# Minibinder design against an IS110 family transposase

The target is an IS110 family transposase from Actinomycetes.

Target sequence: MEIVYPRVAAIDVHKKQVTVAIRTPGERAGQRRQQVRKLPTYHRSLREMAAWLVEQGVTHVAMEATGIYWKPVFHALSETDAGPLRP

Starting binder sequence: MSEEEKLDLMIEILEEILKLEAEKKPLSEIYKNEKMEKPGDIMVLFIMLAGKGVYEVEYDKKKKEIIRIRKV

Co-folded model of the target and the binder:
């Protein structure tokens, strides 16, 4: 099974909390590492999350589109110069 | 569904879409049905693809299949 983009994230968004999981290459070929962080939905926290995704080389993100709470997360991802939503 | 299971599923959906994109297929080729066949356990995702923009994806959790992809 071929993995083309090995550094990806999923974001579960709630009113007061965001949970973000990333999958990146592990130490051996074919291994995957997963890291999970929970953070409050403050602008500062979301910007720190976006910076972490950039630091980890994440190129593609899945986020649940529920209600209105995804919007500030989307905005934070869009602000990064090298992030997943860099134009 | 637990949050861990949801995040794992979201990544699996994302990786399936990335395989299709790597195969140079139009993402619309995995679009199965414009009409809702039945009330179901539908998950709606935004998929953010670096350099290619944002897609809205509808996934049927019971059938375990992507039923619609639309560029946002």
């Amino acid at each position: 099974m071929e993995i083309v983009y090995p550094r990806v994230a999923a974001i579960d968004v709630h009113k007061k909390q965001v949970t973000v999981a990333i999958r990146t290459p592990g130490e051996r070929a074919g291994q995957r590492r997963q890291q999970v962080r929970k953070l409050p939905t403050y602008h500062r926290s979301l910007r720190e999350m976006a910076a972490w995704l950039v630091e980890q080389g994440v190129t593609h993100v899945a986020m649940e589109a529920t209600g209105i709470y995804w919007k500030p997360v989307f905005h934070a991802l869009s602000e990064t110069d090298a992030g997943p939503l860099r134009p | 569904m637990s949050e861990e299971e949801k995040l794992d599923l979201m990544i699996e959906i994302l990786e399936e879409i990335l395989k299709l994109e790597a195969e140079k297929k139009p993402l619309s080729e995995i679009y199965k049905n414009e009409k809702m066949e039945k009330p179901g356990d539908i998950m709606v995702l935004f998929i953010m693809l670096a350099g290619k923009g944002v897609y809205e994806v509808e996934y049927d959790k019971k059938k375990k299949e992507i039923i619609r992809i639309r560029k946002v």

All structures and outcomes here are computed predictions rather than measurements, so real binding may differ.

## 1. Leu7→Met, Leu45→Glu, Ala50→Met

With Leu7→Met, Leu45→Glu and Ala50→Met, the variant is expected to be a weaker binder than the starting design, which is kept. Binder Met7 retains leucine's contacts and adds target Val20, but Glu45 replaces packing against target Glu64 with a nearby like charge. Binder Met50 and Phe46 form new backbone hydrogen bonds to target Val61 and Ala65, suggesting that the binder's first strand slides along its partner. Repulsion or slippage could explain the loss.

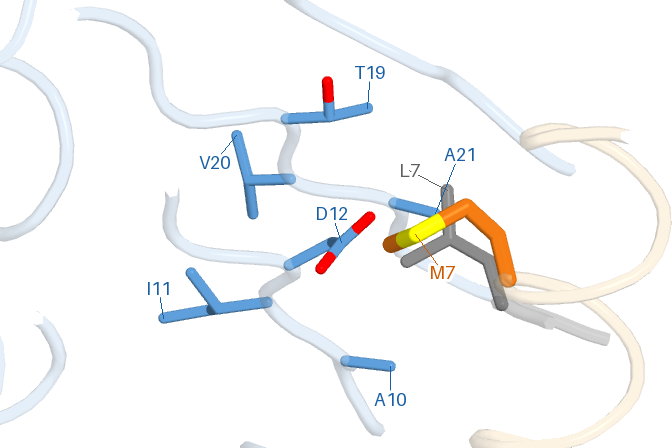
Leu7→Met beside target Ala10, Thr19, Val20 and Ala21, with the old side chain gray, the new one orange and target residues blue. Each close-up shows one of several predicted models, with close polar atoms joined by dashes; only those that persist from model to model count as bonds in the text.

## 2. Leu18→Ile, Ala50→Pro

Leu18→Ile and Ala50→Pro are expected to give a stronger binder, and both are carried forward. In the binder's first helix, Ile18 stays against target His60 and trades Tyr5 for Pro6. In the loop after the first strand, Pro50 adds target His60 to the existing Thr59 contact. Proline may also stiffen this loop, although neither substitution is tested alone.

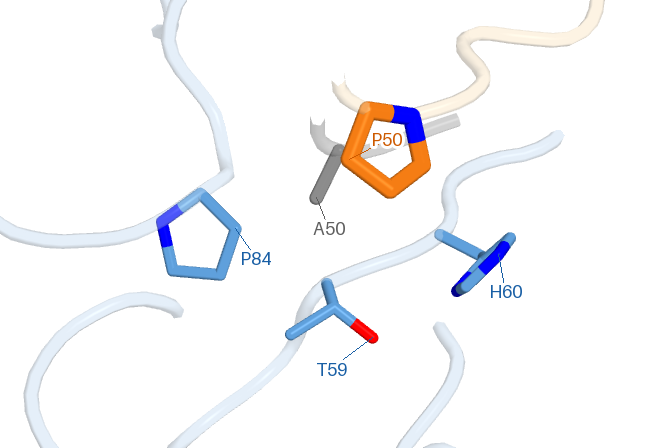
Ala50→Pro with target Thr59, His60 and Pro84.

## 3. Glu29→Gly, Phe46→Met, Met48→Ile

The variant with Glu29→Gly, Phe46→Met and Met48→Ile is expected to be a stronger binder and becomes the best design so far. Both strand positions keep their backbone hydrogen bonds. Binder Met46 still lies against target Trp70 and exchanges Phe74 for Met63. Binder Ile48 keeps target Val61 and Phe74, while swapping Leu77 and Leu85 for Met63 and Pro84.

The pair may fit this hydrophobic patch better, and β-branched isoleucine suits a strand. Binder loop position 29 has no lasting target contact, but an indirect contribution is possible.

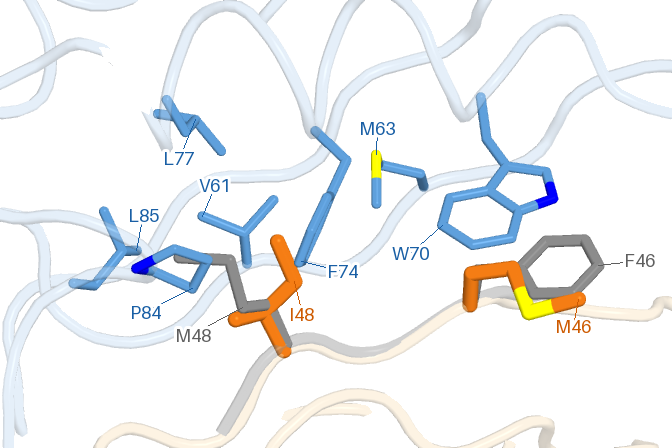
Met48→Ile and Phe46→Met among target Val61, Met63, Trp70, Phe74 and Pro84.

## 4. Met46→Pro, Pro50→Ala

A much weaker binder is expected from Met46→Pro with Pro50→Ala, and neither is kept. Binder position 46 loses its backbone hydrogen bond to target Met63 and its packing with Met63 and Trp70. Pro46 bonds to target Ala65 instead, and binder Ala50 to target Val61. Proline has no backbone NH to donate, which plausibly pushes the strand out of register.

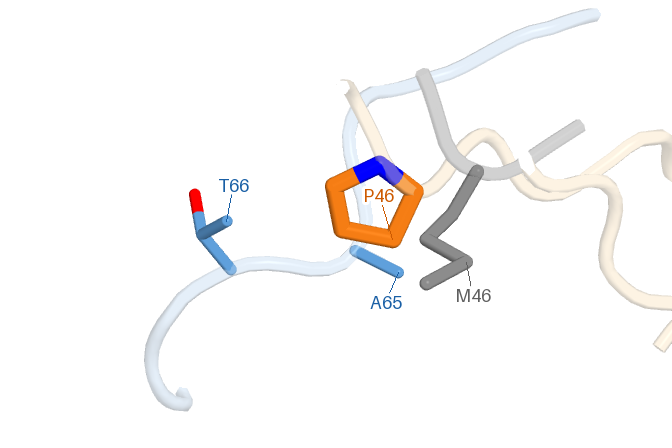
Met46→Pro near target Ala65 and Thr66, with the old binder laid onto the new pose.

## 5. Ile18→Leu, Leu45→Phe

Ile18→Leu with Leu45→Phe is expected to bind about as well as the best design so far, which stays in place. Binder Leu18 moves back from target Pro6 to Tyr5, and Phe45 reaches target Ala62 as well as Glu64. Other contacts are both gained and lost, so the larger ring brings no evident net benefit in this pairing.

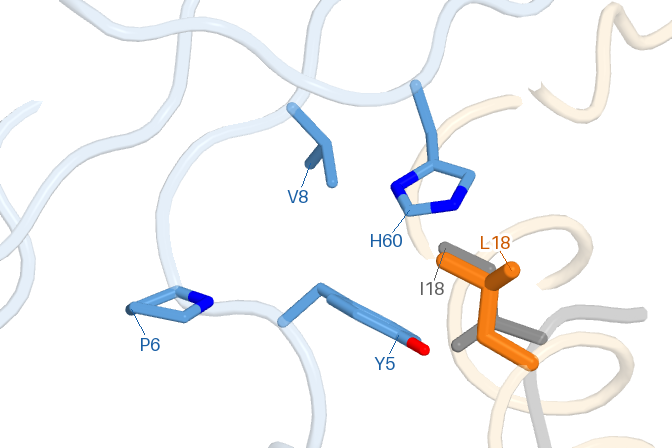
Ile18→Leu beside target Tyr5, Pro6, Val8 and His60.

## 6. Glu3→Gly, Glu15→Phe, Val54→Lys

Together, Glu3→Gly, Glu15→Phe and Val54→Lys are expected to make a much weaker binder and are dropped. Binder Gly3 loses a salt bridge to target Lys38 and a hydrogen bond to Thr19. Binder Phe15 rests against target Tyr5, Pro6 and Val8 but gives up salt bridges to Arg23 and Arg32. On the binder's second strand, Lys54 loses valine's packing with target Trp70 and Phe74. The new phenylalanine contacts apparently cannot repay these losses.

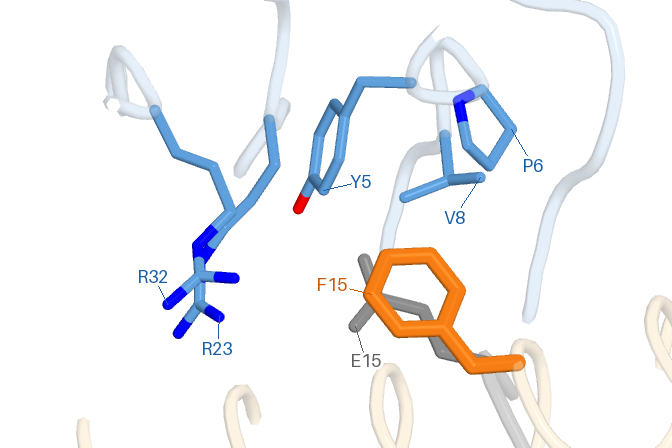
Glu15→Phe with target Tyr5, Pro6, Val8, Arg23 and Arg32.

## 7. Ile48→Gln, Pro50→Asp

Ile48→Gln and Pro50→Asp yield what is expected to be a much weaker binder, so neither is adopted. Binder Gln48 keeps the backbone bond to target Val61, but its packing shifts from Val61, Met63, Phe74 and Pro84 to Leu85. Binder Asp50 gains a backbone bond to target Thr59 and leaves His60. Backbone pairing seems insufficient without a nonpolar side chain covering the hydrophobic patch.

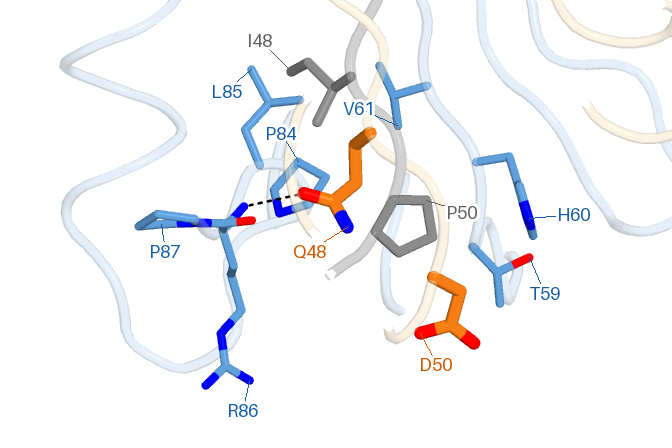
Ile48→Gln and Pro50→Asp near target Thr59, His60, Val61, Pro84 and Leu85.

## 8. Ile11→Trp, Ile47→Asn, Val54→Tyr

The variant carrying Ile11→Trp, Ile47→Asn and Val54→Tyr is expected to be a much weaker binder and is set aside. Binder Trp11 spreads onto target Ala9, Ala21 and Ile22, while the pose shifts and binder Leu7 leaves target Thr19 and Ala21. Binder Asn47 trades target Ala62 for a hydrogen bond to His60, and binder Tyr54 loses target Trp70. The bulky tryptophan may displace the helix even as it gains contacts of its own.

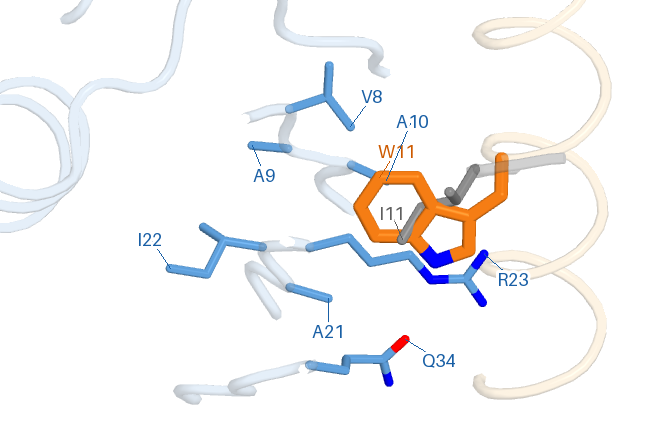
Ile11→Trp against target Val8, Ala9, Ala10, Ala21, Ile22 and Arg23.

## 9. Met46→Pro, Ile48→Met, Pro50→Ala

Combining Met46→Pro, Ile48→Met and Pro50→Ala is expected to produce a much weaker binder, leaving the best design so far unchanged. The binder strand slips by two residues: Pro46 pairs with target Ala65, Met48 with target Met63 and Ala50 with target Val61. Binder Leu45 and Ile47 lose their packing on target Glu64 and Ala62. Variant 4 behaves similarly without Met48, which points to the two shared substitutions.

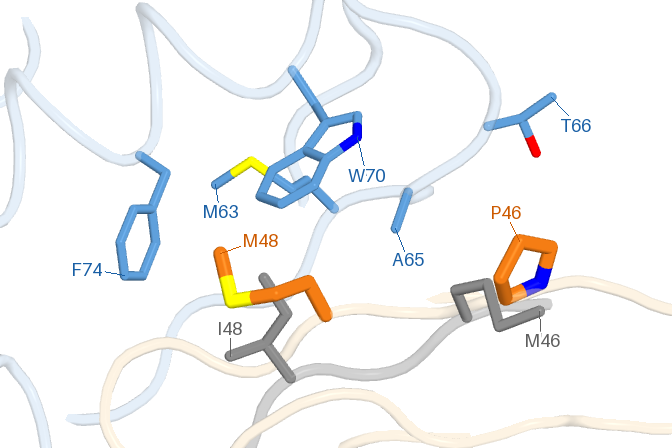
Ile48→Met and Met46→Pro near target Met63, Ala65, Thr66, Trp70 and Phe74, with the old binder laid onto the new pose.

## 10. Leu14→Gln, Met46→Ile, Leu49→Tyr

Leu14→Gln, Met46→Ile and Leu49→Tyr are expected to give a weaker binder and are not retained. Binder Gln14 forms hydrogen bonds to the backbone of target Ala9 and Val61, but these may not offset the cost of burying an amide. Binder Ile46 keeps its backbone bond while its side chain leaves target Met63 for Ala65 and Phe74. Binder Tyr49 meets target His60 more fully, yet neighboring Ile48 loses packing with target Val61 and Pro84.

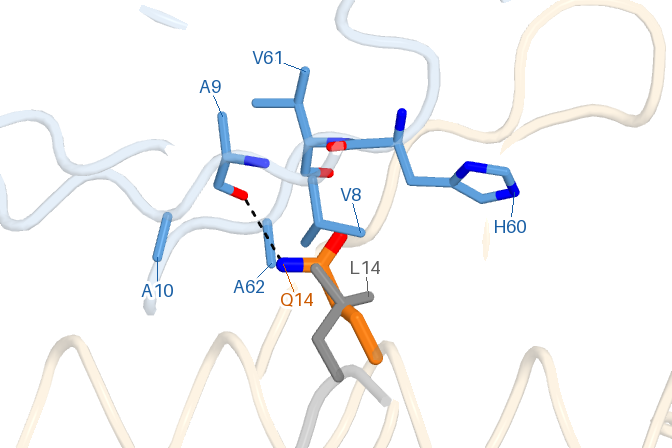
Leu14→Gln among target Val8, Ala9, His60, Val61 and Ala62.

## 11. Leu7→Ala, Ile48→Thr

With Leu7→Ala and Ile48→Thr, the design is expected to be a much weaker binder and is discarded. Its placement on the target is too uncertain to assign contacts. Beforehand, binder Leu7 covers target Ala10, Thr19 and Ala21, and binder Ile48 covers the patch around target Phe74. Reducing the hydrophobic bulk of both probably loosens the helix and strand together.

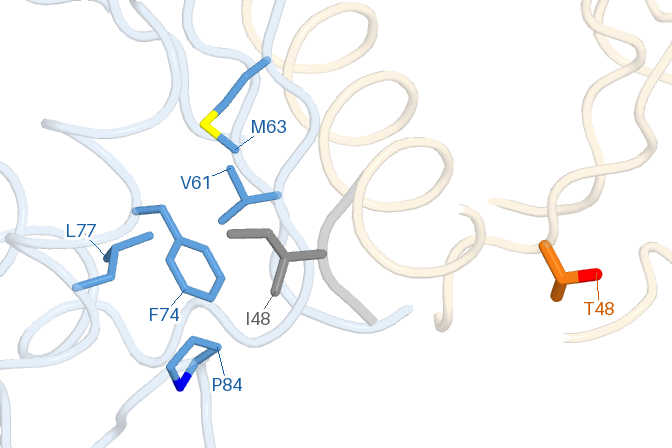
Ile48→Thr near target Val61, Met63, Phe74 and Pro84, with the variant laid onto the earlier design's pose.

## 12. Leu7→Val, Ile47→His, Leu49→Ser

Leu7→Val, Ile47→His and Leu49→Ser are expected to result in a weaker binder, and none is kept. Binder Val7 preserves leucine's contacts and adds target Asp12, while binder Ser49 sits against target His60. Binder His47 leaves target Ala62 and only grazes His60 and Val61. Binder Leu45 and Ile48 also lose packing, so a less well seated strand is a plausible cause.

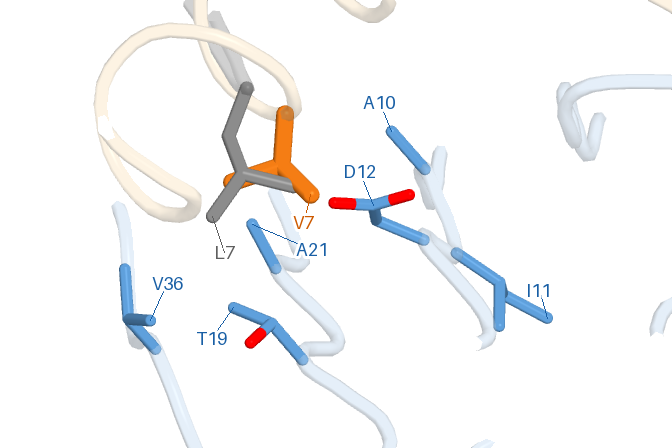
Leu7→Val beside target Ala10, Asp12, Thr19 and Ala21.

## 13. Lys6→Glu, Ile48→Leu

Lys6→Glu with Ile48→Leu is expected to be a comparable binder and does not replace the best design so far. Binder Leu48 keeps isoleucine's contacts except target Pro84. Binder Glu6 replaces salt bridges to target Asp12 and Glu64 with like charges at close range. The contacts do not explain why this reversal is tolerated.

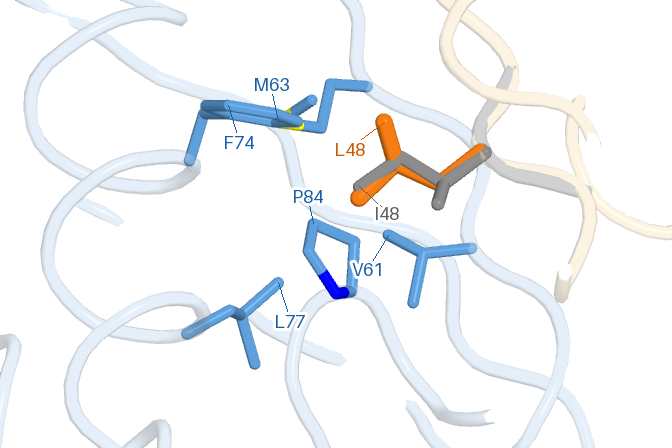
Ile48→Leu with target Val61, Met63, Phe74, Leu77 and Pro84.

## 14. Lys24→Gly, Glu37→Ala

Lys24→Gly and Glu37→Ala are expected to make a stronger binder, which becomes the best design so far. Both lie in binder loops, with no persistent target contact before or after. The interface offers no explanation, though an effect on loop conformation is possible.

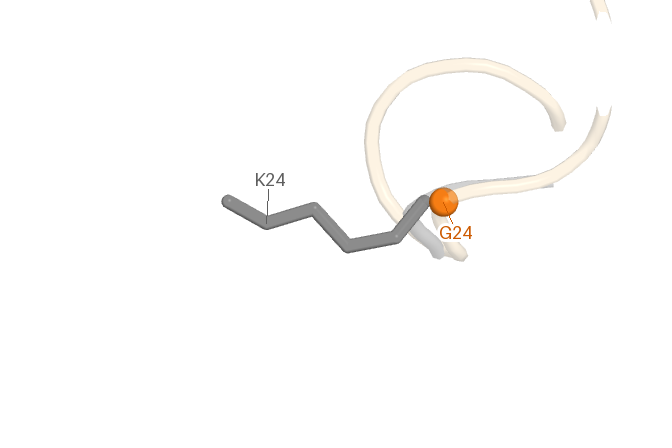
Lys24→Gly, with no target residue close enough to be drawn.

## 15. Leu45→Arg, Val54→Leu

The Leu45→Arg and Val54→Leu variant is expected to be a weaker binder and is not carried forward. Binder Arg45 replaces packing against target Glu64 with a salt bridge, while binder Leu54 loses contact with target Trp70 and Phe74. The new charge pair may be worth less than the lost packing, and hydrophobicity alone seems insufficient at position 54.

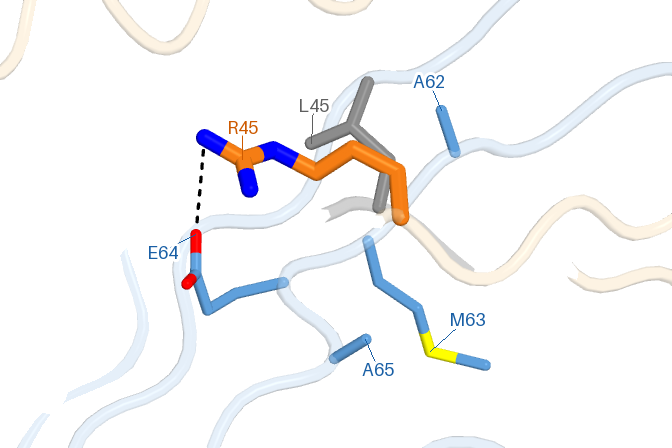
Leu45→Arg beside target Ala62, Met63, Glu64 and Ala65.

## 16. Met10→Leu, Leu14→Met

Met10→Leu and Leu14→Met are expected to give a much weaker binder, so both are dropped. No reliable pose emerges for the variant. In the best design so far, binder Met10 contacts target Ala10, Ala62, Met63 and Glu64, and binder Leu14 contacts target Val8, His60, Val61 and Ala62. The swap preserves composition, suggesting that side-chain shape matters at one or both positions.

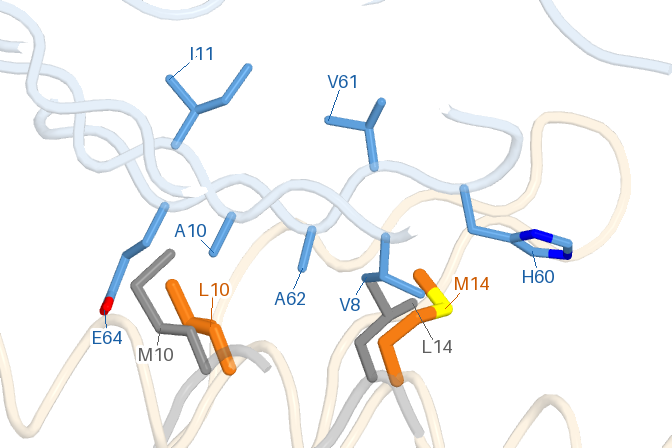
Leu14→Met and Met10→Leu with target Val8, Ala10, His60, Ala62 and Glu64.

## 17. Leu7→Ala, Ile48→Met

After Leu7→Ala and Ile48→Met, the design is expected to be a weaker binder and is not kept. Binder Ala7 only brushes target Ala10 and Ala21 and loses Thr19. Binder Met48 still covers the hydrophobic patch, exchanging target Pro84 for Leu77 and Leu85, so lost helix packing is the likelier cause. The decline is milder than in variant 11, consistent with methionine suiting position 48 better than threonine, although the loop sequences also differ.

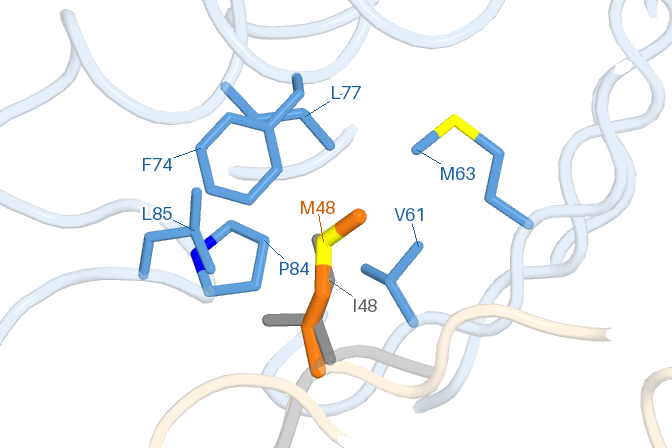
Ile48→Met among target Val61, Met63, Phe74, Leu77, Pro84 and Leu85.

## 18. Met10→Tyr, Ile11→Tyr, Leu45→His

Met10→Tyr, Ile11→Tyr and Leu45→His are expected to produce a much weaker binder and are rejected. Binder Tyr10 gains a hydrogen bond to target Asp12 but leaves Ala62 and Met63. Binder Tyr11 adds a hydrogen bond to target Gln34, and binder His45 adds contact with target Met63. Meanwhile, binder Lys6 loses target Glu64 and binder Leu7 loses target Thr19. As in variant 8, large rings may keep the helix from seating properly.

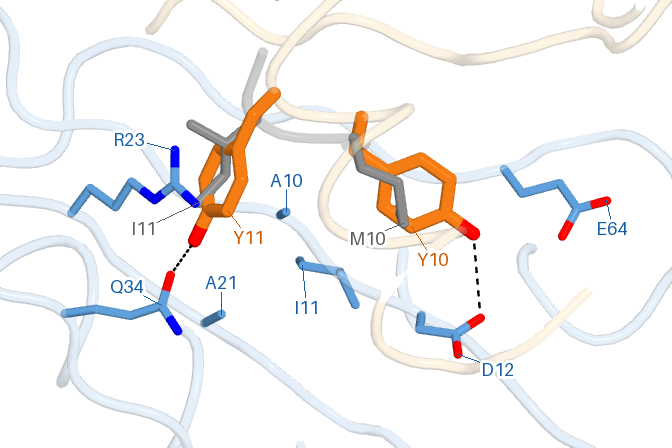
Met10→Tyr and Ile11→Tyr near target Ala10, Asp12, Arg23, Gln34 and Glu64.

## The overall best design

Variant 14 is the overall best and is expected to be a much stronger binder than the starting design. It carries Leu18→Ile, Lys24→Gly, Glu29→Gly, Glu37→Ala, Phe46→Met, Met48→Ile and Ala50→Pro, and its interface is predicted with confidence.

Final binder sequence: MSEEEKLDLMIEILEEIIKLEAEGKPLSGIYKNEKMAKPGDIMVLMIILPGKGVYEVEYDKKKKEIIRIRKV

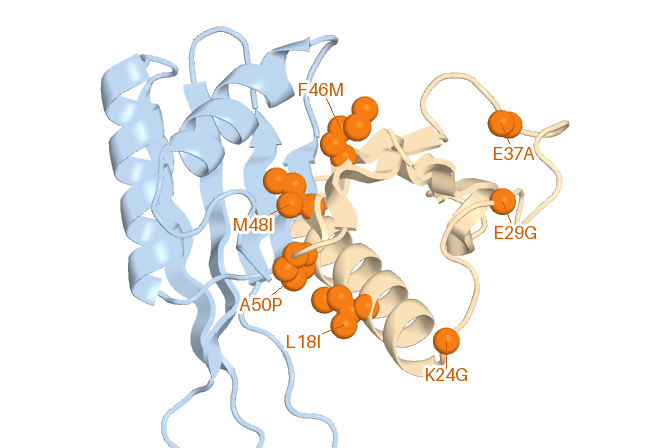
The final complex, with the target pale blue, the binder pale orange and side chains that differ from the start as orange spheres.

## What this target wants from a binder

The predictions favor a binder strand whose positions 46 and 48 pair with the backbone of target Met63 and Val61 and cover the patch around target Trp70 and Phe74. Binder Met46 and Ile48 do this in the best design, and leucine or methionine also appears to fit at 48. Nonpolar Leu45 and Ile47, Pro50 in the following loop and compact Val54 support them.

On the binder helix, the predictions favor aliphatic packing by Leu7, Met10, Ile11 and Leu14 over target Val8, Ala10, Ala21 and Ala62, with isoleucine or leucine at 18. Acidic binder residues Glu3, Asp8 and Glu15 complement target Lys38, Arg23 and Arg32, whereas the salt bridges of binder Lys6 appear dispensable.

Because every variant combines substitutions, preferences at single positions are inferences. The predictions argue against proline at binder position 46, polar residues at 14, 47 or 48, alanine at 7, large aromatics at 10 or 11, swapping Met10 and Leu14, and larger side chains at 54. They favor preserving strand register and hydrophobic fit over adding hydrogen bonds or salt bridges at their expense.